# Fitting a minibinder to an FeS cluster biogenesis protein

Exposed aromatic rings, backbone polar groups and an acidic side chain make conflicting demands: a binder must cover the greasy surfaces without stranding the polar ones. That was the problem at this site on an FeS cluster biogenesis domain-containing protein from Paenibacillus, addressed with a 72-residue minibinder. Every structure and effect described here was computed, not measured.

Target: MAERVLVKHAVAGRMLLDTSREAGVTYEVSRSGRGDQTVIELRGVTPEIGAAVMSLREELNLFLFEEPEQGDTIKHWFYVNSGDKVHYEENGGVLRISAAGEIVYNPKDYWD

Starting binder and first lead: GIPPDANEYIVEVEPDGTVSVRPVKSIEEFLREYPNAGGLVVKKSRKDFEKLLERAKKAPRPLPVPIYVKIQ

Predicted starting complex, target first:
């Protein structure tokens, strides 16, 4: 299983973080068990990237791509509904995003 | 203007700052039109959506940026 996380600004379309290009960044997805909120936490995020994310936090999207050895890529599209759901702690480089929701799909279902 | 009887929209922002808004039936219809690119925004009110549109007009872009917006 190969996995990749992107953090993008939804309105500008700007890539803020790509884990395939940032060595040392790890992530964890924590679901509440009741399905009402998901927290994505990234560690090892540089202060430069953290500052860029915080300056654009009002309209963030986070994409998680799961690329199994066999089978299709599964894309998770997380979004926030408020900038107060995004936090960055410089100690440890911790970027925490509390997602308002998630769209899960196979991109091949929409290819022509 | 923004169609008052819809809650889901496609917003396109051109490199020159031109913004177009049209209704869409679902996120699936948006993904069919823009399978690889775009943004997803949820706003709590039409006022917040209008603020997003004003911000989008002021941000320079090299390519059009399609955005799915839902008001809920």
């Amino acid at each position: 299983m190969a996995e990749r996380v992107l953090v993008k600004h939804a309105v500008a379309g700007r890539m803020l973080l790509d884990t395939s290009r940032e060595a040392g960044v790890t992530y964890e997805v924590s679901r509440s068990g009741r399905g009402d909120q998901t927290v994505i936490e990234l560690r090892g995020v540089t202060p430069e990237i953290g500052a860029a994310v915080m300056s654009l936090r009002e309209e963030l999207n986070l994409f998680l791509f799961e690329e199994p050895e066999q089978g299709d890529t599964i894309k998770h599209w997380f979004y926030v509904n408020s900038g107060d759901k995004v936090h960055y702690e410089e100690n440890g480089g911790v970027l925490r995003i509390s997602a308002a929701g998630e769209i899960v799909y196979n991109p091949k279902d929409y290819w022509d | 203007g923004i169609p008052p009887d819809a809650n889901e929209y496609i917003v396109e922002v051109e490199p020159d700052g031109t913004v177009s808004v049209r209704p869409v039936k679902s996120i699936e219809e948006f993904l069919r039109e823009y399978p690889n690119a775009g943004g997803l925004v949820v706003k709590k009110s039409r006022k917040d959506f209008e603020k997003l549109l004003e911000r989008a007009k002021k941000a320079p872009r090299p390519l059009p940026v399609p955005i799915y917006v839902k008001i809920q």

## 1. V41R and A56V

Binder V41, in strand 3, rested against target E59, while A56, in helix 2, grazed target V11. With these edits, predicted binding got far worse. No reliable pose emerged, so an opposite charge near E59 was evidently not enough, though either edit could have been responsible.

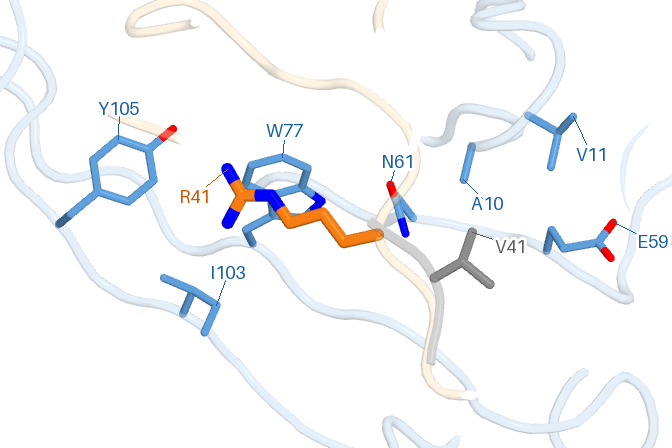
V41R laid onto the earlier pose near target E59 and N61, with the old side chain gray, the new one orange and target residues blue. The close-ups each come from a single predicted structure, whose polar contacts are dashed; the text goes by what most predictions agree on, which may be fewer bonds.

## 2. L40K and I67N

Binder L40, in strand 3, lay against target W77 and Y79, its backbone hydrogen-bonded to target N61. I67, in strand 4, covered target V11. This mutant was expected to bind far less tightly than the current lead. It found no convincing pose, plausibly because two hydrophobic contacts had turned polar.

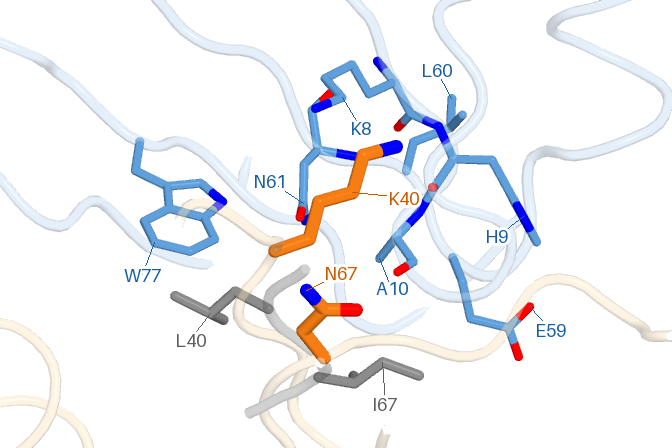
L40K and I67N laid onto the earlier pose near target A10, N61 and W77.

## 3. L31A and I67Y

From helix 1, binder L31 reached target W77, Y105 and Y110; I67 sat on target V11. With both replaced, the binder was predicted to be greatly inferior. Its placement became uncertain. Alanine may have left a hollow among the rings, or tyrosine may have crowded V11.

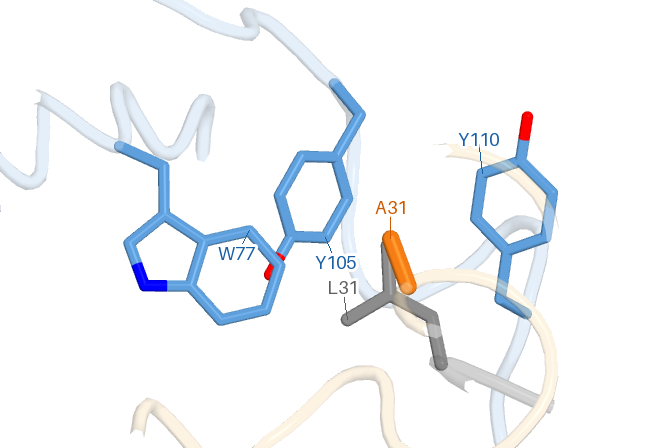
L31A with target W77, Y105 and Y110.

## 4. R32Q and R61Y

Binder R32, in helix 1, leaned on target Y110, and loop residue R61 brushed target V11 and A12. The mutant bound less tightly in the prediction. Q32 still met Y110 and Y61 settled against A12, so the contacts offered little explanation.

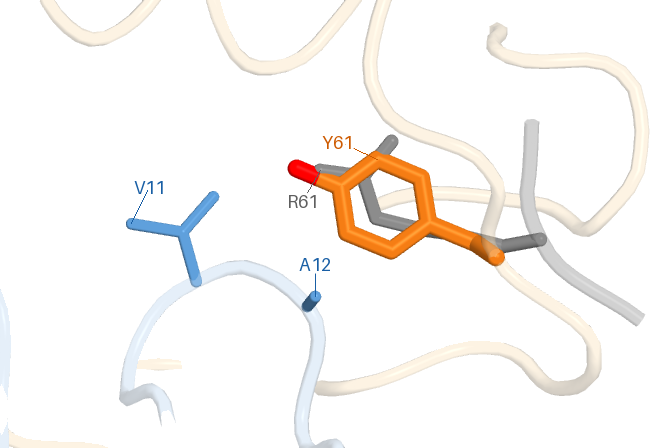
R61Y beside target V11 and A12.

## 5. E28R and L40R

Binder E28, in helix 1, just reached target Y110, while L40 covered target W77 and Y79. The pair sharply reduced predicted binding. No dependable pose remained, and I suspect the charge at position 40, as in mutant 2.

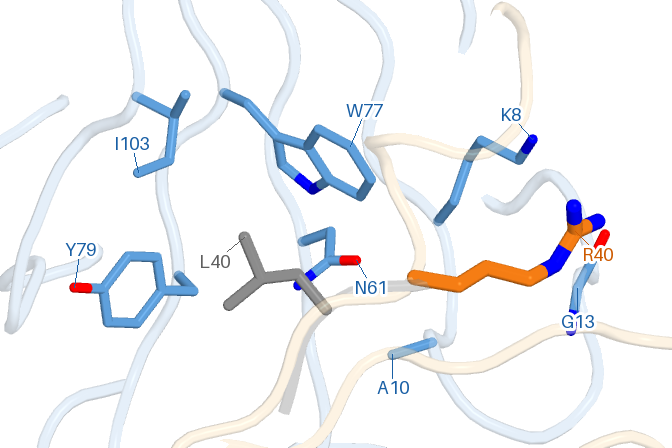
L40R laid onto the earlier pose near target N61, W77 and Y79.

## 6. G39P, K43D and R61N

In binder strand 3, G39 skimmed target A10, N61 and W77, and K43 formed a salt bridge with target E59. R61 lightly met target V11 and A12. The modelled mutant badly underperformed the current lead and had no clear pose. Proline could have distorted the strand, and aspartate could have repelled E59.

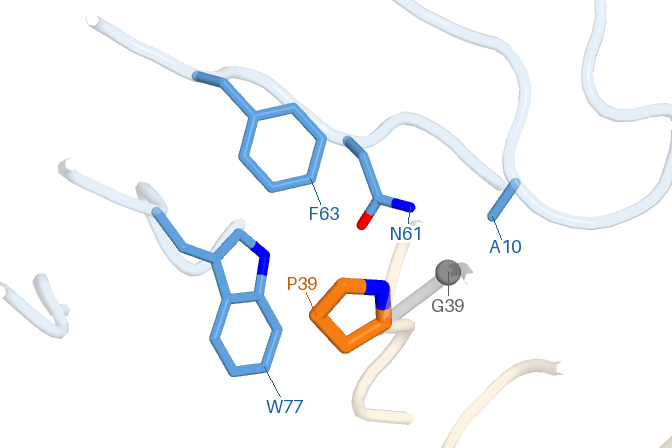
G39P with target A10, N61, F63 and W77.

## 7. L40R and R55M

Binder L40 lay on target W77 and Y79, while R55, in helix 2, paired with target E59. Predicted binding fell steeply. The pose was again unresolved, consistent with trouble at position 40, although removing a salt bridge may have contributed.

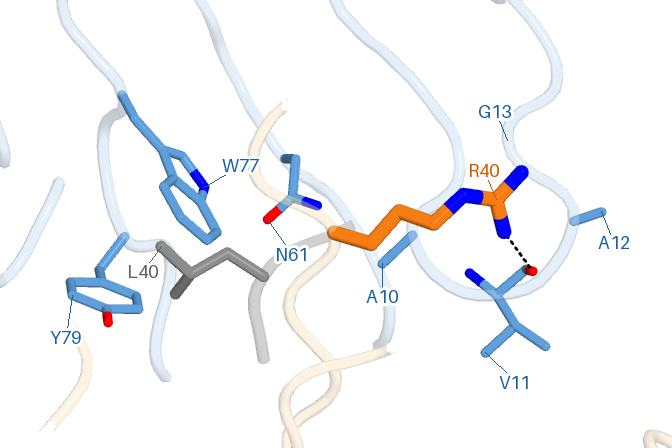
L40R near target N61, W77 and Y79.

## 8. E28K and K43V

Binder E28 sat at the edge of target Y110, and K43 paired with target E59. This mutant was expected to bind more tightly, and it became the current lead with both edits.

K28 still only grazed Y110, and V43 made no lasting contact. Elsewhere, binder I27 met target W77, while P35 and N36 gained backbone hydrogen bonds to target Y105 and K75. The K43 salt bridge was therefore dispensable here. Perhaps valine, which suits strands, helped the binder seat itself, but neither edit was tested alone.

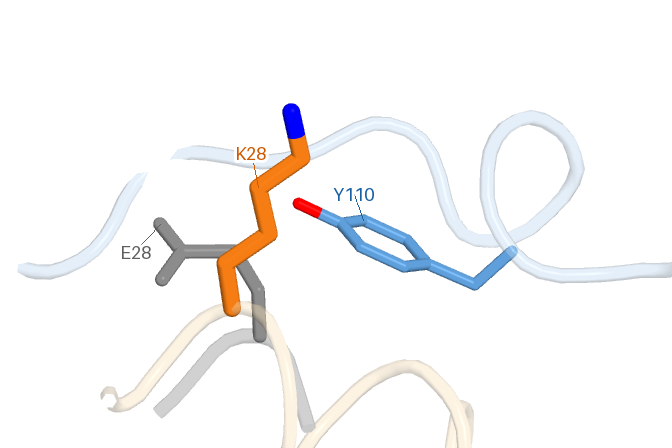
E28K beside target Y110.

## 9. R61N and I67V

Binder R61 brushed target V11 and A12, and I67 packed against V11. With these edits installed, the binder was predicted to be much poorer. N61 on the binder only skimmed A12, and V67 hardly reached target A10 and V11. Binder L63 picked up A12, but A37 and V65 lost target F63 and G13. Shorter side chains probably loosened the fit.

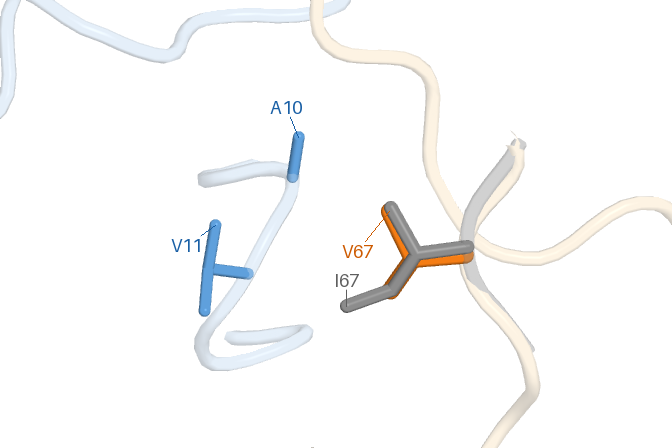
I67V with target A10 and V11.

## 10. L31V and R61A

Binder L31 touched target W77, Y105 and Y110, while R61 bordered target V11 and A12. The mutant bound far less tightly in the model. V31 kept both tyrosines but missed W77, and A61 just reached A12. Binder L40 gained target I103, but I27, N36 and A37 lost contacts, suggesting that the fit around the rings had shifted.

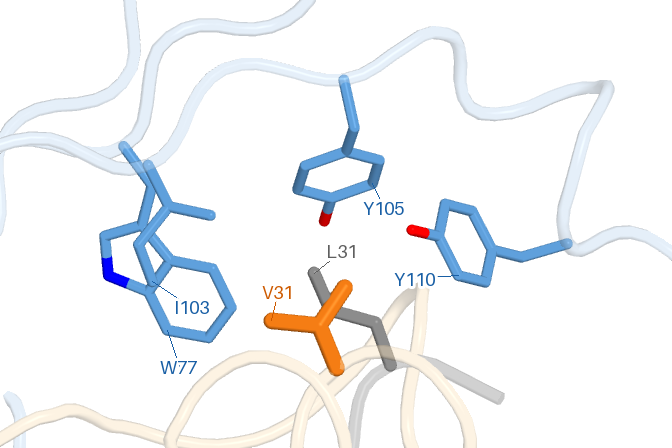
L31V with target W77, I103, Y105 and Y110.

## 11. L52H and A59V

Binder L52, in helix 2, covered target V11, and loop residue A59 rested on target A12. Together the edits reduced predicted binding. H52 traded V11 for a hydrogen bond to target E59, while V59 spread across target H9, V11 and A12. These local gains may have been offset by losing the I27, P35 and N36 contacts acquired in mutant 8.

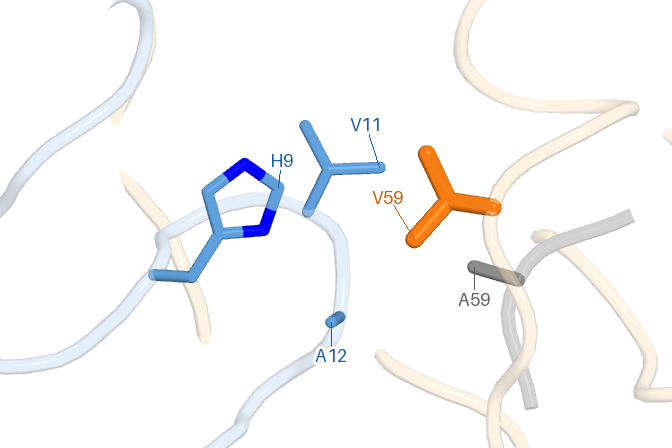
A59V with target H9, V11 and A12.

## 12. A56W and A59E

Binder A56 grazed target V11, and A59 sat on target A12. The mutant was predicted to underperform the current lead. W56 lay against V11 and hydrogen-bonded to target E59, but the binder's new glutamate found no stable partner. The P35 and N36 hydrogen bonds disappeared, as did the A37 contact with target F63, so added bulk may have displaced the binder.

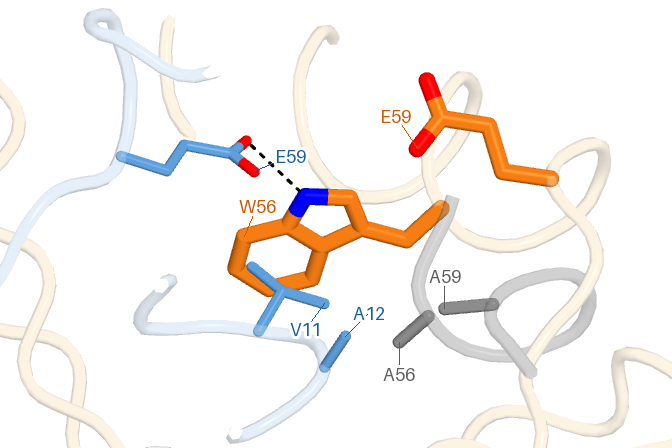
A56W and A59E near target V11, A12 and E59.

## 13. A37Y and L52V

Binder loop residue A37 nestled against target F63 and W77, while L52 covered target V11. Predicted binding stayed about where it was, and the lead was retained. Y37 held no persistent contact, V52 only skimmed target V11 and E59, and binder I27 and N36 lost their partners. The contacts did not explain this tolerance.

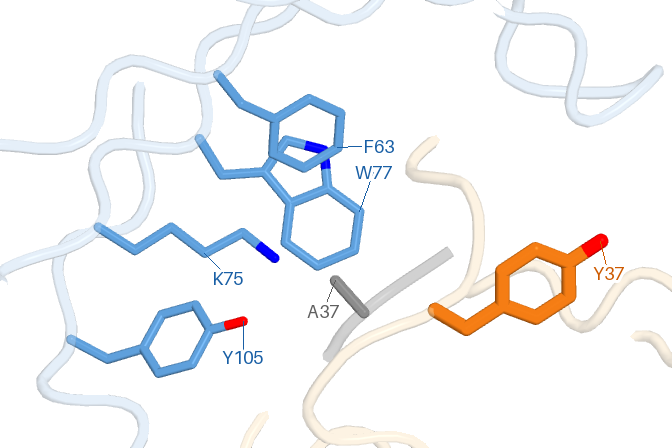
A37Y near target F63, K75, W77 and Y105.

## 14. A37L and R55W

Binder A37 met target F63 and W77, and R55 paired with target E59. This mutant was expected to bind less tightly. L37 disengaged, W55 moved onto target H9, V11 and A12, and binder V41 met E59. I27 and N36 again lost contact. Since mutant 13 tolerated similar losses, the missing salt bridge was the likelier cause.

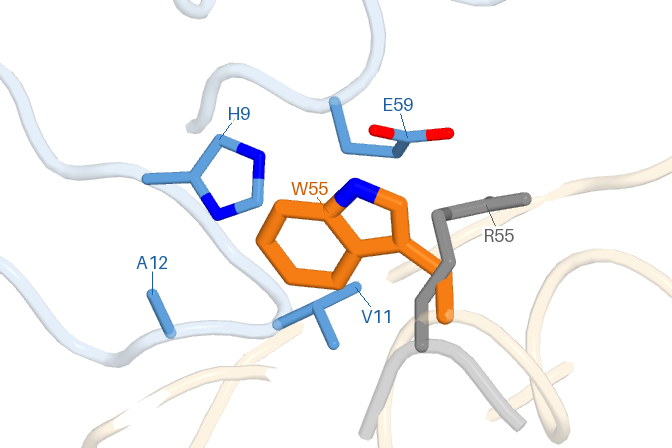
R55W with target H9, V11, A12 and E59.

## 15. P35L and L40S

Binder loop residue P35 packed against target Y110 and W111, with a backbone hydrogen bond to target Y105. L40 covered target W77 and Y79. With both changed, the binder was predicted to be far inferior, lacking any trustworthy pose. Serine offers little hydrophobic surface, and removing proline may have relaxed the loop.

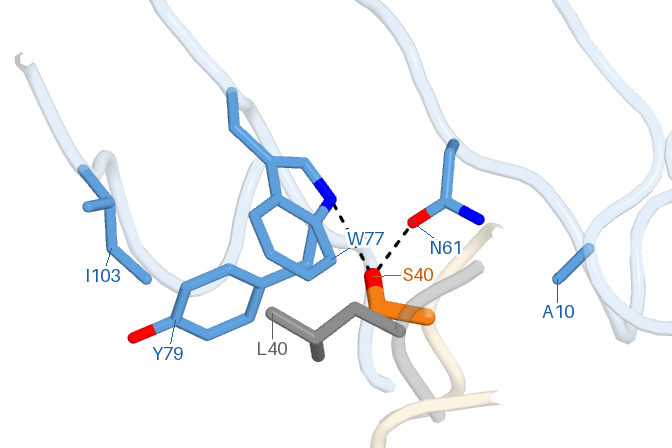
L40S near target N61, W77 and Y79.

## 16. F30W and L52K

Binder F30, in helix 1, touched target W77, and L52 touched target V11. Modelled binding was much weaker. W30 kept W77, K52 left V11 for a salt bridge with target E59, and binder V42 gained target N81. I27, N36 and A37 lost contacts. As with histidine, a polar residue at 52 may have been a poor trade, though the larger ring at 30 could also have interfered.

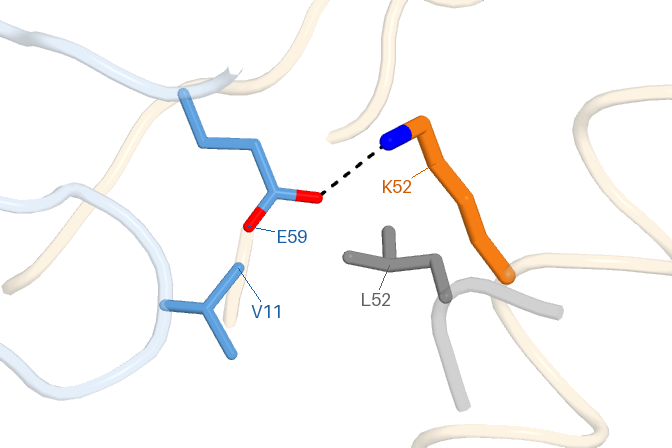
L52K with target V11 and E59.

## 17. V24A, F30L and P60K

In the binder's loops, V24 had no consistent target contact and P60 grazed target A12. F30 lay against target W77. These edits improved predicted binding, and all three entered the current lead.

L30 kept W77, while neither A24 nor K60 engaged the target. Binder V42 gained target N81 and K70 hydrogen-bonded to target Y79, although V65 left target G13. A smaller residue at 30 or a freer loop at 60 may have eased the fit; their contributions could not be separated.

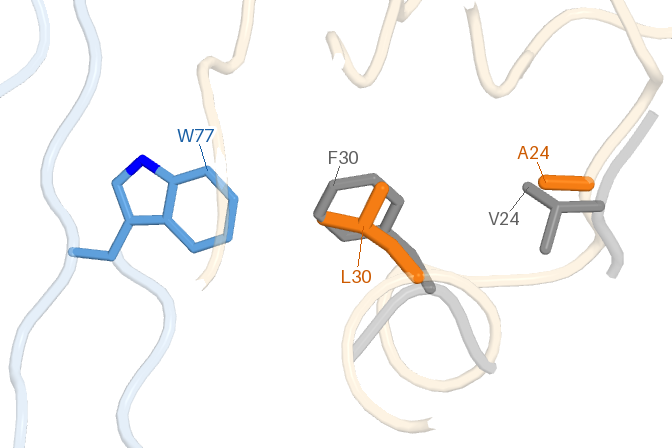
F30L and V24A, shown with target W77.

## 18. K28S, L31M and R61H

In the current lead, binder K28 packed on target Y110, L31 met target Y105 and Y110, and R61 hydrogen-bonded to the backbone of target V11. The mutant was predicted to fall far short of that lead. S28 only brushed Y110, and H61 lost contact. M31 added target W77, but binder L30 lost it, and N36 released target K75. Shortening the two basic side chains plausibly cost useful reach.

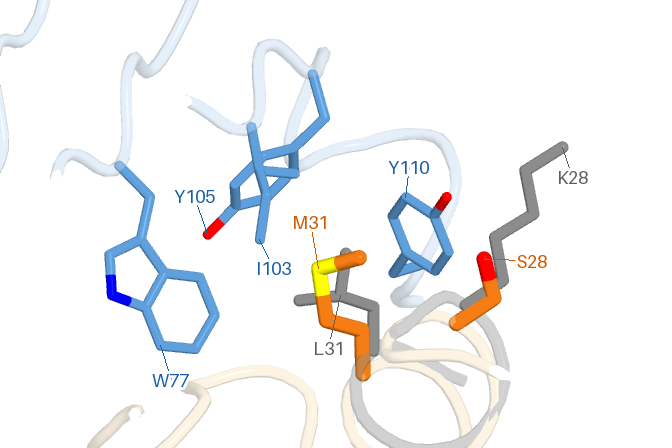
L31M and K28S with target W77, I103, Y105 and Y110.

## What this target wants

The best design was mutant 17, carrying V24A, E28K, F30L, K43V and P60K. Its modelled interface was confident, and its predicted binding far exceeded the starting binder's.

Final binder: GIPPDANEYIVEVEPDGTVSVRPAKSIKELLREYPNAGGLVVVKSRKDFEKLLERAKKAKRPLPVPIYVKIQ

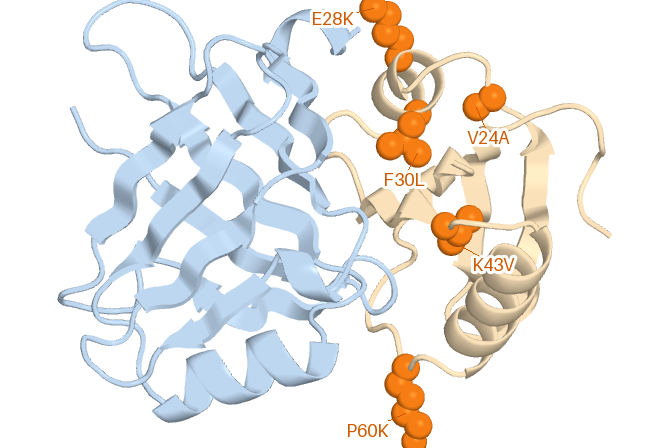
The final complex, with the target pale blue, the binder pale orange and side chains that differ from the start as orange spheres.

The predictions favored aliphatic cover for the target's rings: binder I27, L30 and L40 around W77, L40 and V42 on Y79, L31 on Y105 and Y110, and P35 on Y110 and W111. Long side chains at 28 and 32 flanked Y110. Around target V11 and A12, they favored hydrophobic residues at 52 and 67 and alanine at 59, with valine tolerated at 52.

The best model's polar contacts came from the backbone at binder 35, 36 and 40, and from R55 to target E59, R61 to the V11 backbone and K70 to Y79.

The predictions argued against charged or small polar residues at 40, replacing L31 or R61, and trading hydrophobic cover for another bond to E59. Because edits always came in groups, these preferences remain inferences, and a new local contact was most promising when the rest of the modelled interface survived it.